# Shaping a nanobody against deoxycytidine triphosphate deaminase

The target was deoxycytidine triphosphate deaminase from Burkholderiales, and the binder was a 115-residue nanobody. All structures here were predicted, and every verdict on binding was computed from their interfaces rather than measured.

Target sequence: MILTGCEIEAMRQAGHIVIEPYDARYIEPNSYGFHLGEKLLRLDGDVVDPTISTPTTEIAIPEIGYVLQPGAFYLGHTVERIGGVRVSAELFANHSTAAMGMWVQTSAPLGHVGAVINWTLEICTTQAIRVYPRMRIGKICFWQNFGHIDTYAGRYSGSQSVVASKAFLDPS

Starting nanobody: QVQLVESGGALVQPGGSLRLSCAASGFTVKIRDMRWYRQAPGKEREWVAGMNAVIGSTSYEDSVKGRFTISRDDARNTVYLQMNSLKPEDTAVYYCNVWLRGEYWGQGTQVTVSS

This is the structural model for those sequences.
């Protein structure tokens, strides 16, 4: 079940969710509004090849803003360190960034109790869009899991390391 | 195909040091958030350390702060866990972890701290 904003705040006060820095102004009915950090990586090159290291360009977002270009792929980060015990989390672009044609996502799937880290954000746009350091860019939802969680079985990432061989997996 | 292979686990005496390695293939380590977990006998797997890809910020579980250091070697596509001042309670299987629209684990490497 999705946590309400009140429950996110209660679990944070109890130490079960970490949001650092935290500001109650960014609590929403079913989420917390997070902010874009001041650094980006732009992935370079015409072809991304999984057999070689992906070249990147580091970008410090200036106070006057940095213009994201359509067709480029950027990695950003949250200002906040975010995580929790026994909850799953999902990040989205907030309404205003999505309405401008900015897509914000993470590679972290639902269903795992997580580390407390700054999250890497995957950012692309359909048009040239200016971003600023520390702007509110997205929202994070927390999900309380229902039912038995078999994190060591299943076909995705964990089943082979638990059942037959910890390192032998067929990710599909 | 995504693969994580941990190595460097050993039997050591209390106060000793180890460096664990996680060799990654099928993705680029430097653009992904990388994590270390551990699982002691009879306990749940617990988060130990994490590293943000973009800014390189590191975070640690309280009981290992100041003793453990996560780092990466981008040229070797490898993540490390330097473990110093090891204690018997650090005895566990240590796992490397990444999220790529799914959660991926290595096979684990056994660390035993015993006199």
């Amino acid at each position: 079940m999705i946590l309400t904003g009140c429950e996110i705040e209660a679990m944070r006060q109890a130490g079960h969710i970490v949001i650092e820095p935290y500001d109650a102004r960014y609590i929403e009915p079913n989420s917390y509004g997070f902010h874009l950090g001041e650094k980006l990586l732009r992935l370079d090159g015409d072809v991304v090849d999984p057999t070689i290291s992906t070249p990147t360009t580091e970008i410090a977002i200036p106070e006057i803003g940095y213009v994201l270009q359509p067709g480029a792929f950027y990695l950003g980060h949250t200002v906040e360190r975010i995580g929790g015990v026994r909850v799953s989390a999902e990040l989205f672009a907030n309404h205003s960034t999505a309405a401008m044609g900015m897509w914000v996502q993470t590679s972290a799937p639902l269903g795992h109790v997580g580390a407390v880290i700054n999250w890497t954000l995957e950012i692309c746009t359909t048009q040239a869009i200016r971003v600023y350091p520390r702007m509110r860019i997205g929202k994070i939802c927390f999900w309380q899991n229902f039912g038995h969680i078999d994190t060591y079985a299943g076909r995705y990432s964990g089943s082979q390391s638990v059942v037959a061989s910890k390192a032998f997996l067929d990710p599909s | 195909q995504v693969q994580l292979v941990e190595s460097g686990g050993a039997l050591v005496q209390p106060g000793g040091s180890l460096r664990l390695s996680c060799a990654a293939s099928g993705f680029t380590v430097k653009i992904r958030d990388m994590r270390w977990y551990r699982q002691a006998p009879g306990k749940e797997r617990e988060w130990v350390a994490g590293m943000n890809a973009v800014i390189g910020s590191t975070s640690y579980e309280d009981s290992v702060k100041g003793r453990f250091t996560i780092s990466r070697d981008d040229a070797r596509n490898t993540v490390y866990l330097q473990m110093n001042s090891l204690k018997p309670e650090d005895t566990a299987v240590y796992y490397c972890n990444v999220w790529l629209r799914g959660e991926y684990w290595g096979q684990g490497t056994q660390v035993t701290v015993s006199s």

Residues are numbered sequentially along each chain, without an antibody numbering scheme.

The starting design engaged the target with all three CDR loops. In CDR1, Thr28 and Lys30 hydrogen-bonded to target threonines, Ile31 lay against leucines, Arg32 formed a salt bridge with the target's Glu122, and Asp33 bonded to its Thr120. In CDR2, Val54 rested on the strands carrying the target's Leu41 and Leu75, while Asn52, Ser57 and Ser59 made hydrogen bonds between its Val116 and Thr120. Trp99 and Glu103 of CDR3 met the loop spanning the target's Ser107 to His112, and framework residues Arg45 and Trp47 added packing.

Each design was made from the template, meaning the best sequence so far, and compared with it. The starting design was the first template.

## Design 1: R32S and L100F

With R32S in CDR1 and L100F in CDR3, predicted affinity fell. Serine, short and uncharged, could not replace the salt bridge to the target's Glu122, and the binder shifted. Neither leucine nor phenylalanine at 100 made steady contact. The lost charge pair was a likely cause, although the changes were not separated.

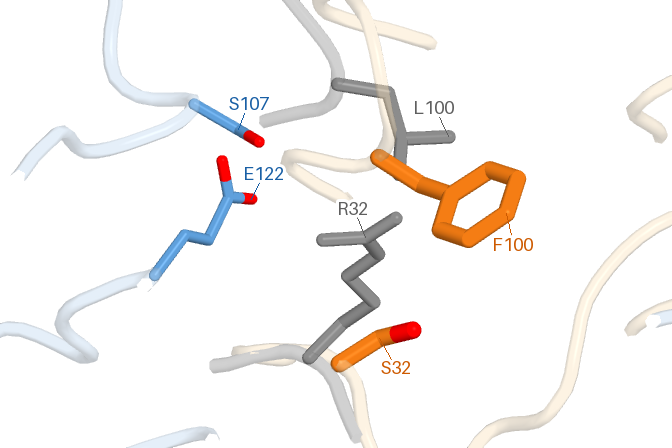
R32S and L100F with the target's Ser107 and Glu122; close-ups show old side chains in gray, new ones in orange and target residues in blue. Throughout, dashed lines are the polar contacts of just the one model drawn; the description keeps to bonds found in a majority of the models.

## Design 2: E103L

E103L, in CDR3, brought a steep fall in predicted affinity. Glutamate had both packed against and hydrogen-bonded to the target's His112, and with leucine the binder could not be placed reliably. A hydrocarbon side chain cannot accept that bond, which suggested that polarity mattered here.

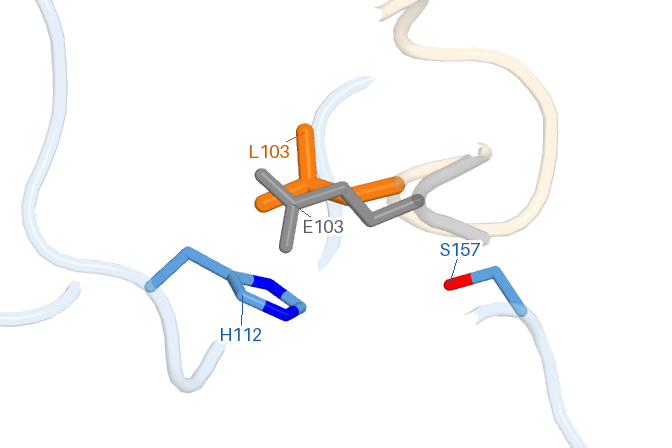
E103L overlaid on the template's pose, with the target's His112 and Ser157.

## Design 3: I31L and N52P

Predicted affinity fell sharply when I31L in CDR1 was combined with N52P in CDR2, and no dependable binding arrangement emerged. Ile31 had lain against the target's Leu43 and Leu75, while Asn52 had bonded to its Asn118 backbone and Thr120. Leucine branches differently from isoleucine, and proline lacks the amide and constrains the loop, so either could have been responsible.

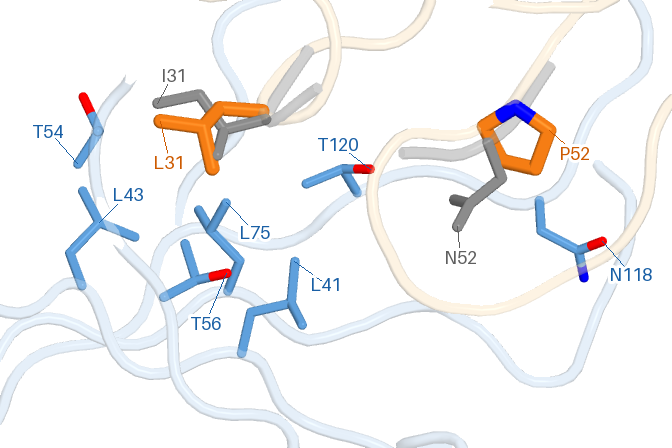
I31L and N52P overlaid on the template's pose, near the target's Leu43, Leu75, Asn118 and Thr120.

## Design 4: G26F and I55N

G26F in CDR1 and I55N in CDR2 together lowered predicted affinity. Like the glycine before it, Phe26 only grazed the target near Pro50. Asn55 gained a hydrogen bond to the target's His77 but gave up isoleucine's packing against Lys39 and Asn118.

As the binder moved, its Phe27 made a backbone bond to Pro50, while Thr28 and Lys30 lost their hydrogen bonds and Arg32 its salt bridge. The new bonds apparently did not repay those losses.

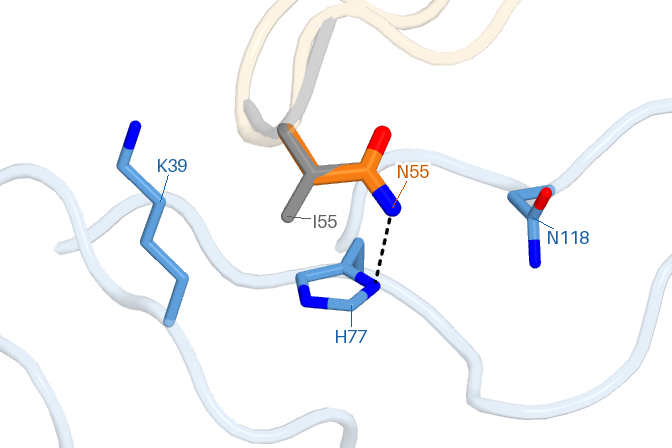
I55N beside the target's Lys39, His77 and Asn118.

## Design 5: V54T

The CDR2 change V54T caused a large fall in predicted affinity and left the binder's placement uncertain. Valine had nestled against the target's Lys39, Leu40, Leu41, Leu75, Gly76 and His77. Threonine has nearly the same shape but exchanges a methyl for a hydroxyl, which was probably costly to bury on this largely hydrophobic patch.

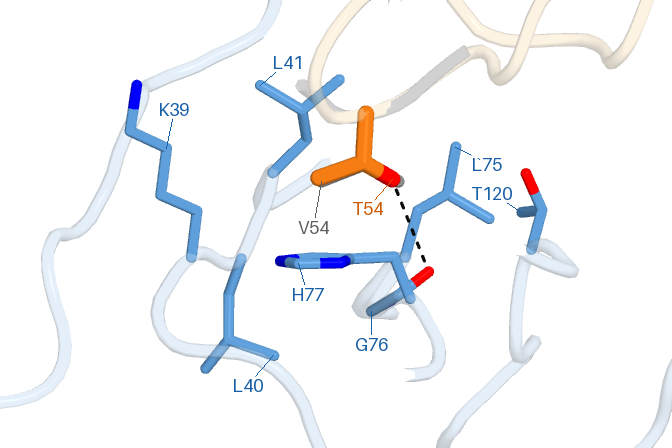
V54T among target residues including Leu41, Leu75, Gly76 and His77.

## Design 6: T28H and D33N

After T28H and D33N, both in CDR1, predicted affinity fell a long way, and the model gave no trustworthy complex. Thr28 had bonded to the target's Thr54. Asp33 had packed against Ile117 and bonded to both the backbone and side chain of Thr120. Histidine's bulk, or asparagine's exchange of an acceptor oxygen for a donor group, could have upset these bonds.

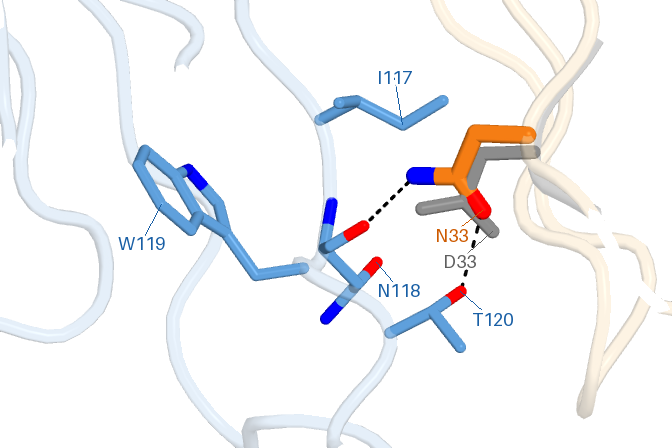
D33N with the target's Ile117, Asn118, Trp119 and Thr120.

## Design 7: R32S and I55V

Pairing R32S with I55V made predicted affinity fall markedly. The salt bridge to the target's Glu122 disappeared again, and the shorter Val55 kept His77 but no longer packed against Lys39 or Asn118. In the shifted pose, Thr28 lost its bond to Thr54, and Ile31 and Asp33 lost some packing. Trimming both side chains seemed to loosen CDR1 more broadly.

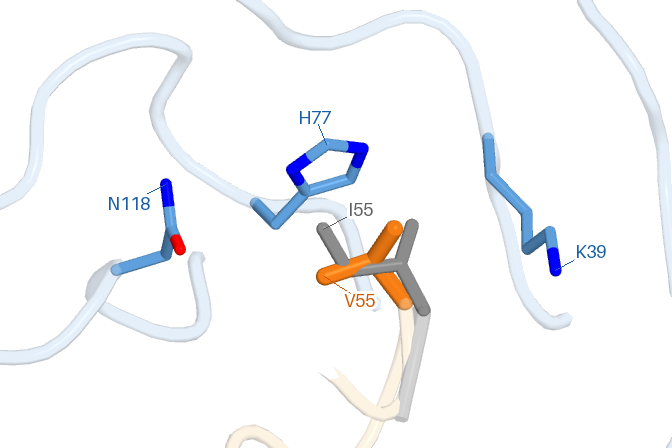
I55V next to the target's Lys39, His77 and Asn118.

## Design 8: G26Q

G26Q alone produced a steep fall in predicted affinity, with no convincing pose. Gly26 had only brushed the target's Pro50, so contacts did not explain the result. Glycine permits backbone angles that other residues resist and may have helped shape CDR1, a reading consistent with design 4.

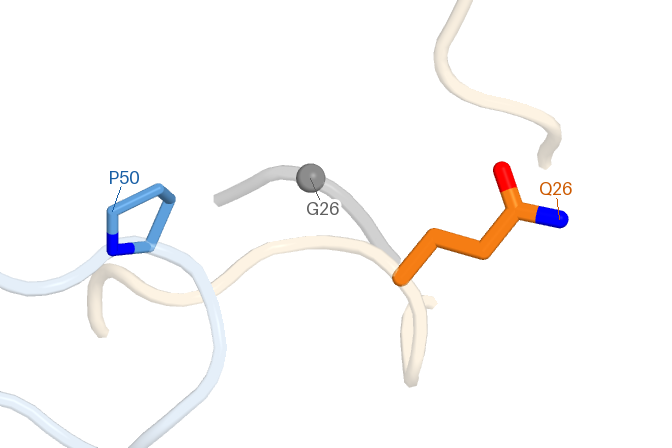
G26Q overlaid on the template's pose, near the target's Pro50.

## Design 9: L100V

With L100V, predicted affinity rose. Neither side chain touched the target steadily, but the binder shifted and its Asp33 gained packing against the target's Ser107. The benefit was presumably indirect, perhaps because a smaller, beta-branched residue altered how CDR3 sat. This design became the template.

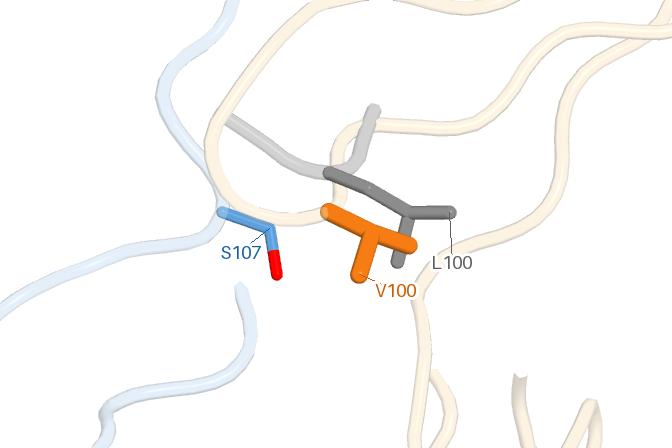
L100V with the target's Ser107.

## Design 10: S57N and G102N

Predicted affinity fell with S57N in CDR2 and G102N in CDR3. Asn57 kept serine's hydrogen bond to the target's Asn118, and position 102 remained without steady contact. However, the pose moved and Asp33 lost its packing against Ser107. Either larger side chain might have nudged the binder without contributing anything new.

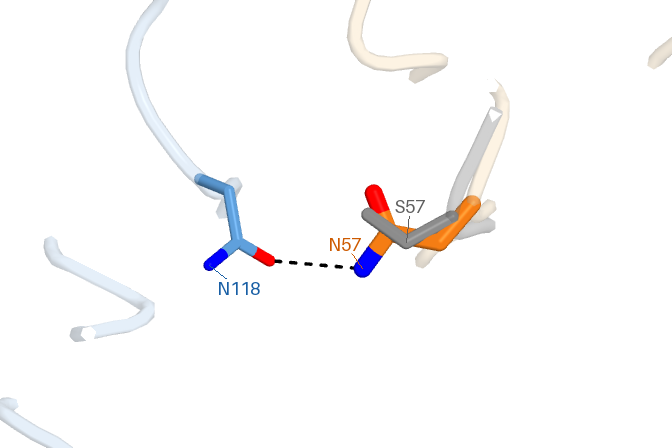
S57N facing the target's Asn118.

## Design 11: S57T

S57T on its own led to a fall in predicted affinity. The bond to the target's Asn118 survived, but the binder shifted, removing the packing of Thr28 against Ser53 and of Asp33 against Ser107. Alongside design 10, this suggested that serine's small size mattered as well as its ability to hydrogen-bond.

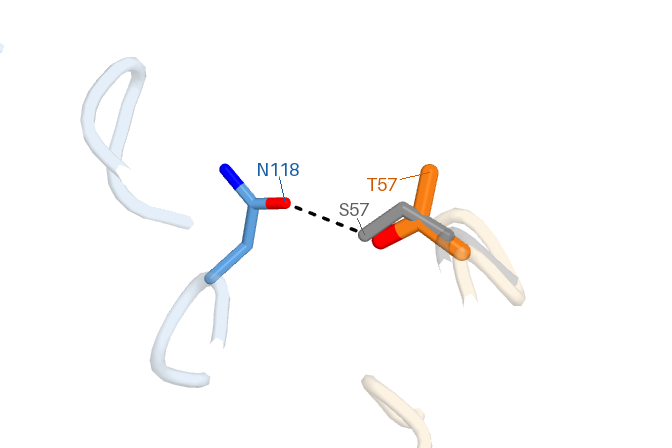
S57T facing the target's Asn118.

## Design 12: K30R and R35N

The CDR1 changes K30R and R35N raised predicted affinity. In the template, Lys30 had only skimmed the target's Thr56, whereas Arg30 packed against Leu41 and formed a salt bridge with Glu58. Position 35 touched lightly near Ala115 both before and after.

Elsewhere, Trp99 gained packing against the target's Gly111, while Asp33 lost Ser107 and Ile55 lost Asn118. Arginine's long reach offered the clearest explanation, but neither change was tested alone. Both joined L100V in the template.

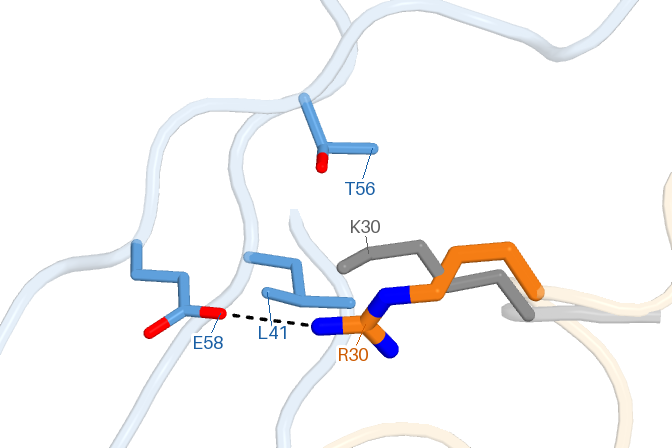
K30R with the target's Leu41, Thr56 and Glu58.

## Design 13: A53F

A53F, in CDR2, was followed by a sharp fall in predicted affinity, and the complex could not be modelled with confidence. Ala53 had bonded to the target's Thr120 through its own backbone. That requires a close approach, which probably left no room for an aromatic ring.

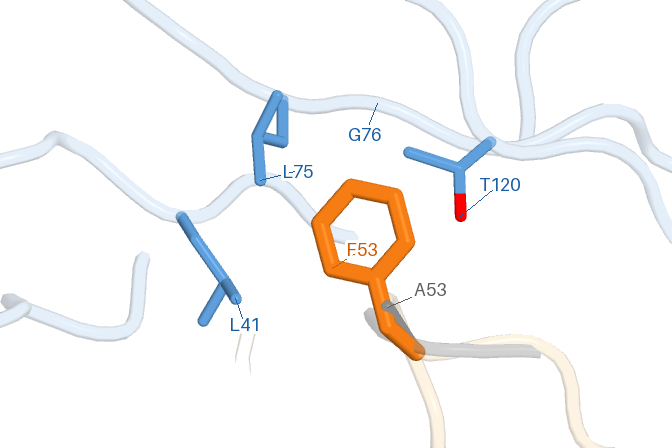
A53F overlaid on the template's pose, with the target's Leu41, Leu75, Gly76 and Thr120.

## Design 14: N35R and V54Y

N35R together with V54Y sent predicted affinity far down, leaving no reliable pose. Asn35 had only grazed the target's Ala115 and Ile117, and earlier templates had accommodated arginine there. Suspicion therefore rested mainly on tyrosine, which is much bulkier and more polar than the valine that had fitted against Leu41 and Leu75.

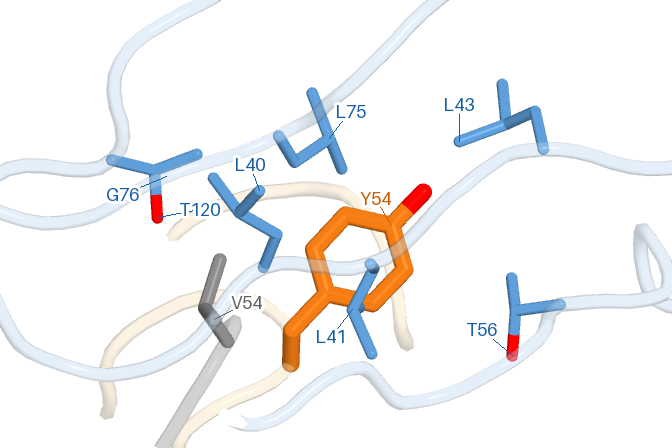
V54Y overlaid on the template's pose, among target residues including Leu41, Leu75 and Gly76.

## Design 15: R32L and V54I

With R32L and V54I, predicted affinity fell heavily. Arg32 had bonded to the target's Ser107 and paired with Glu122, whereas leucine merely brushed Ser107. Ile54 stayed on the hydrophobic patch, losing Leu40 and Gly76 and reaching Thr120.

The binder shifted, and although Ile55 regained the target's Asn118, Asp33 lost its packing against Thr120 and Ala53 its backbone bond. The missing charge and the added bulk could both have contributed.

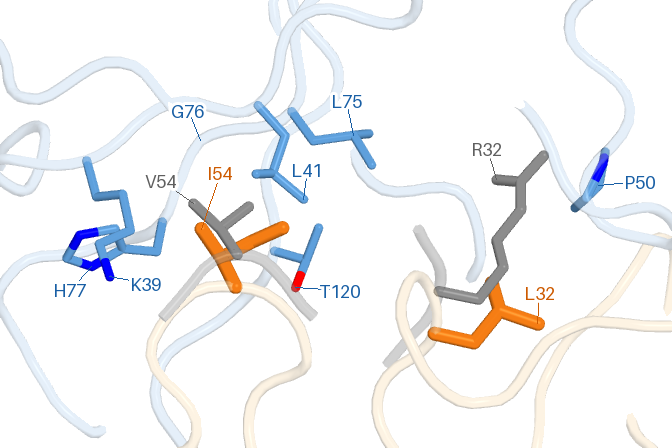
V54I and R32L with target residues including Lys39, Leu41, Leu75, His77 and Thr120.

## What the target wants from a binder

The best sequence was design 12, carrying K30R, R35N and L100V. Its predicted affinity was far above that of the start, although its modelled interface was only moderately confident.

Final nanobody: QVQLVESGGALVQPGGSLRLSCAASGFTVRIRDMNWYRQAPGKEREWVAGMNAVIGSTSYEDSVKGRFTISRDDARNTVYLQMNSLKPEDTAVYYCNVWVRGEYWGQGTQVTVSS

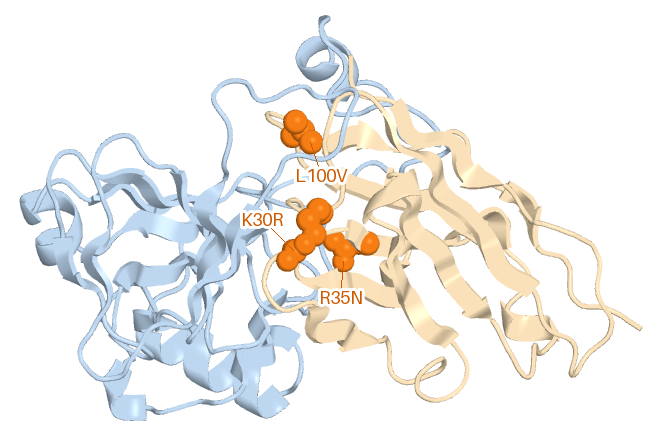
The final complex, with the target in pale blue, the binder in pale orange and side chains that differ from the start as orange spheres.

The predictions favored a closely fitted CDR2: a small residue at 53, a compact nonpolar valine at 54 against the target's Leu41 and Leu75, and serine at 57 bonding to its Asn118. The binder's Ile31 and Ile55 extended the hydrophobic packing, while Asp33 and Asn52 supplied hydrogen bonds around the target's Thr120.

They also favored arginines at binder positions 30 and 32, opposite the target's Glu58 and Glu122, and glutamate at 103, opposite His112. The evidence for 28, 30, 31, 32, 33, 35, 52 and 55 came only from paired changes. Trp99 and the framework's Tyr37, Glu44, Arg45 and Trp47 broadened the interface but were never varied.

The models argued against bulk at 53 or 57, a polar or probably larger residue at 54, and removing the charged groups at 32 or 103. Even positions with little contact mattered, with glycine preferred at 26 and valine at 100.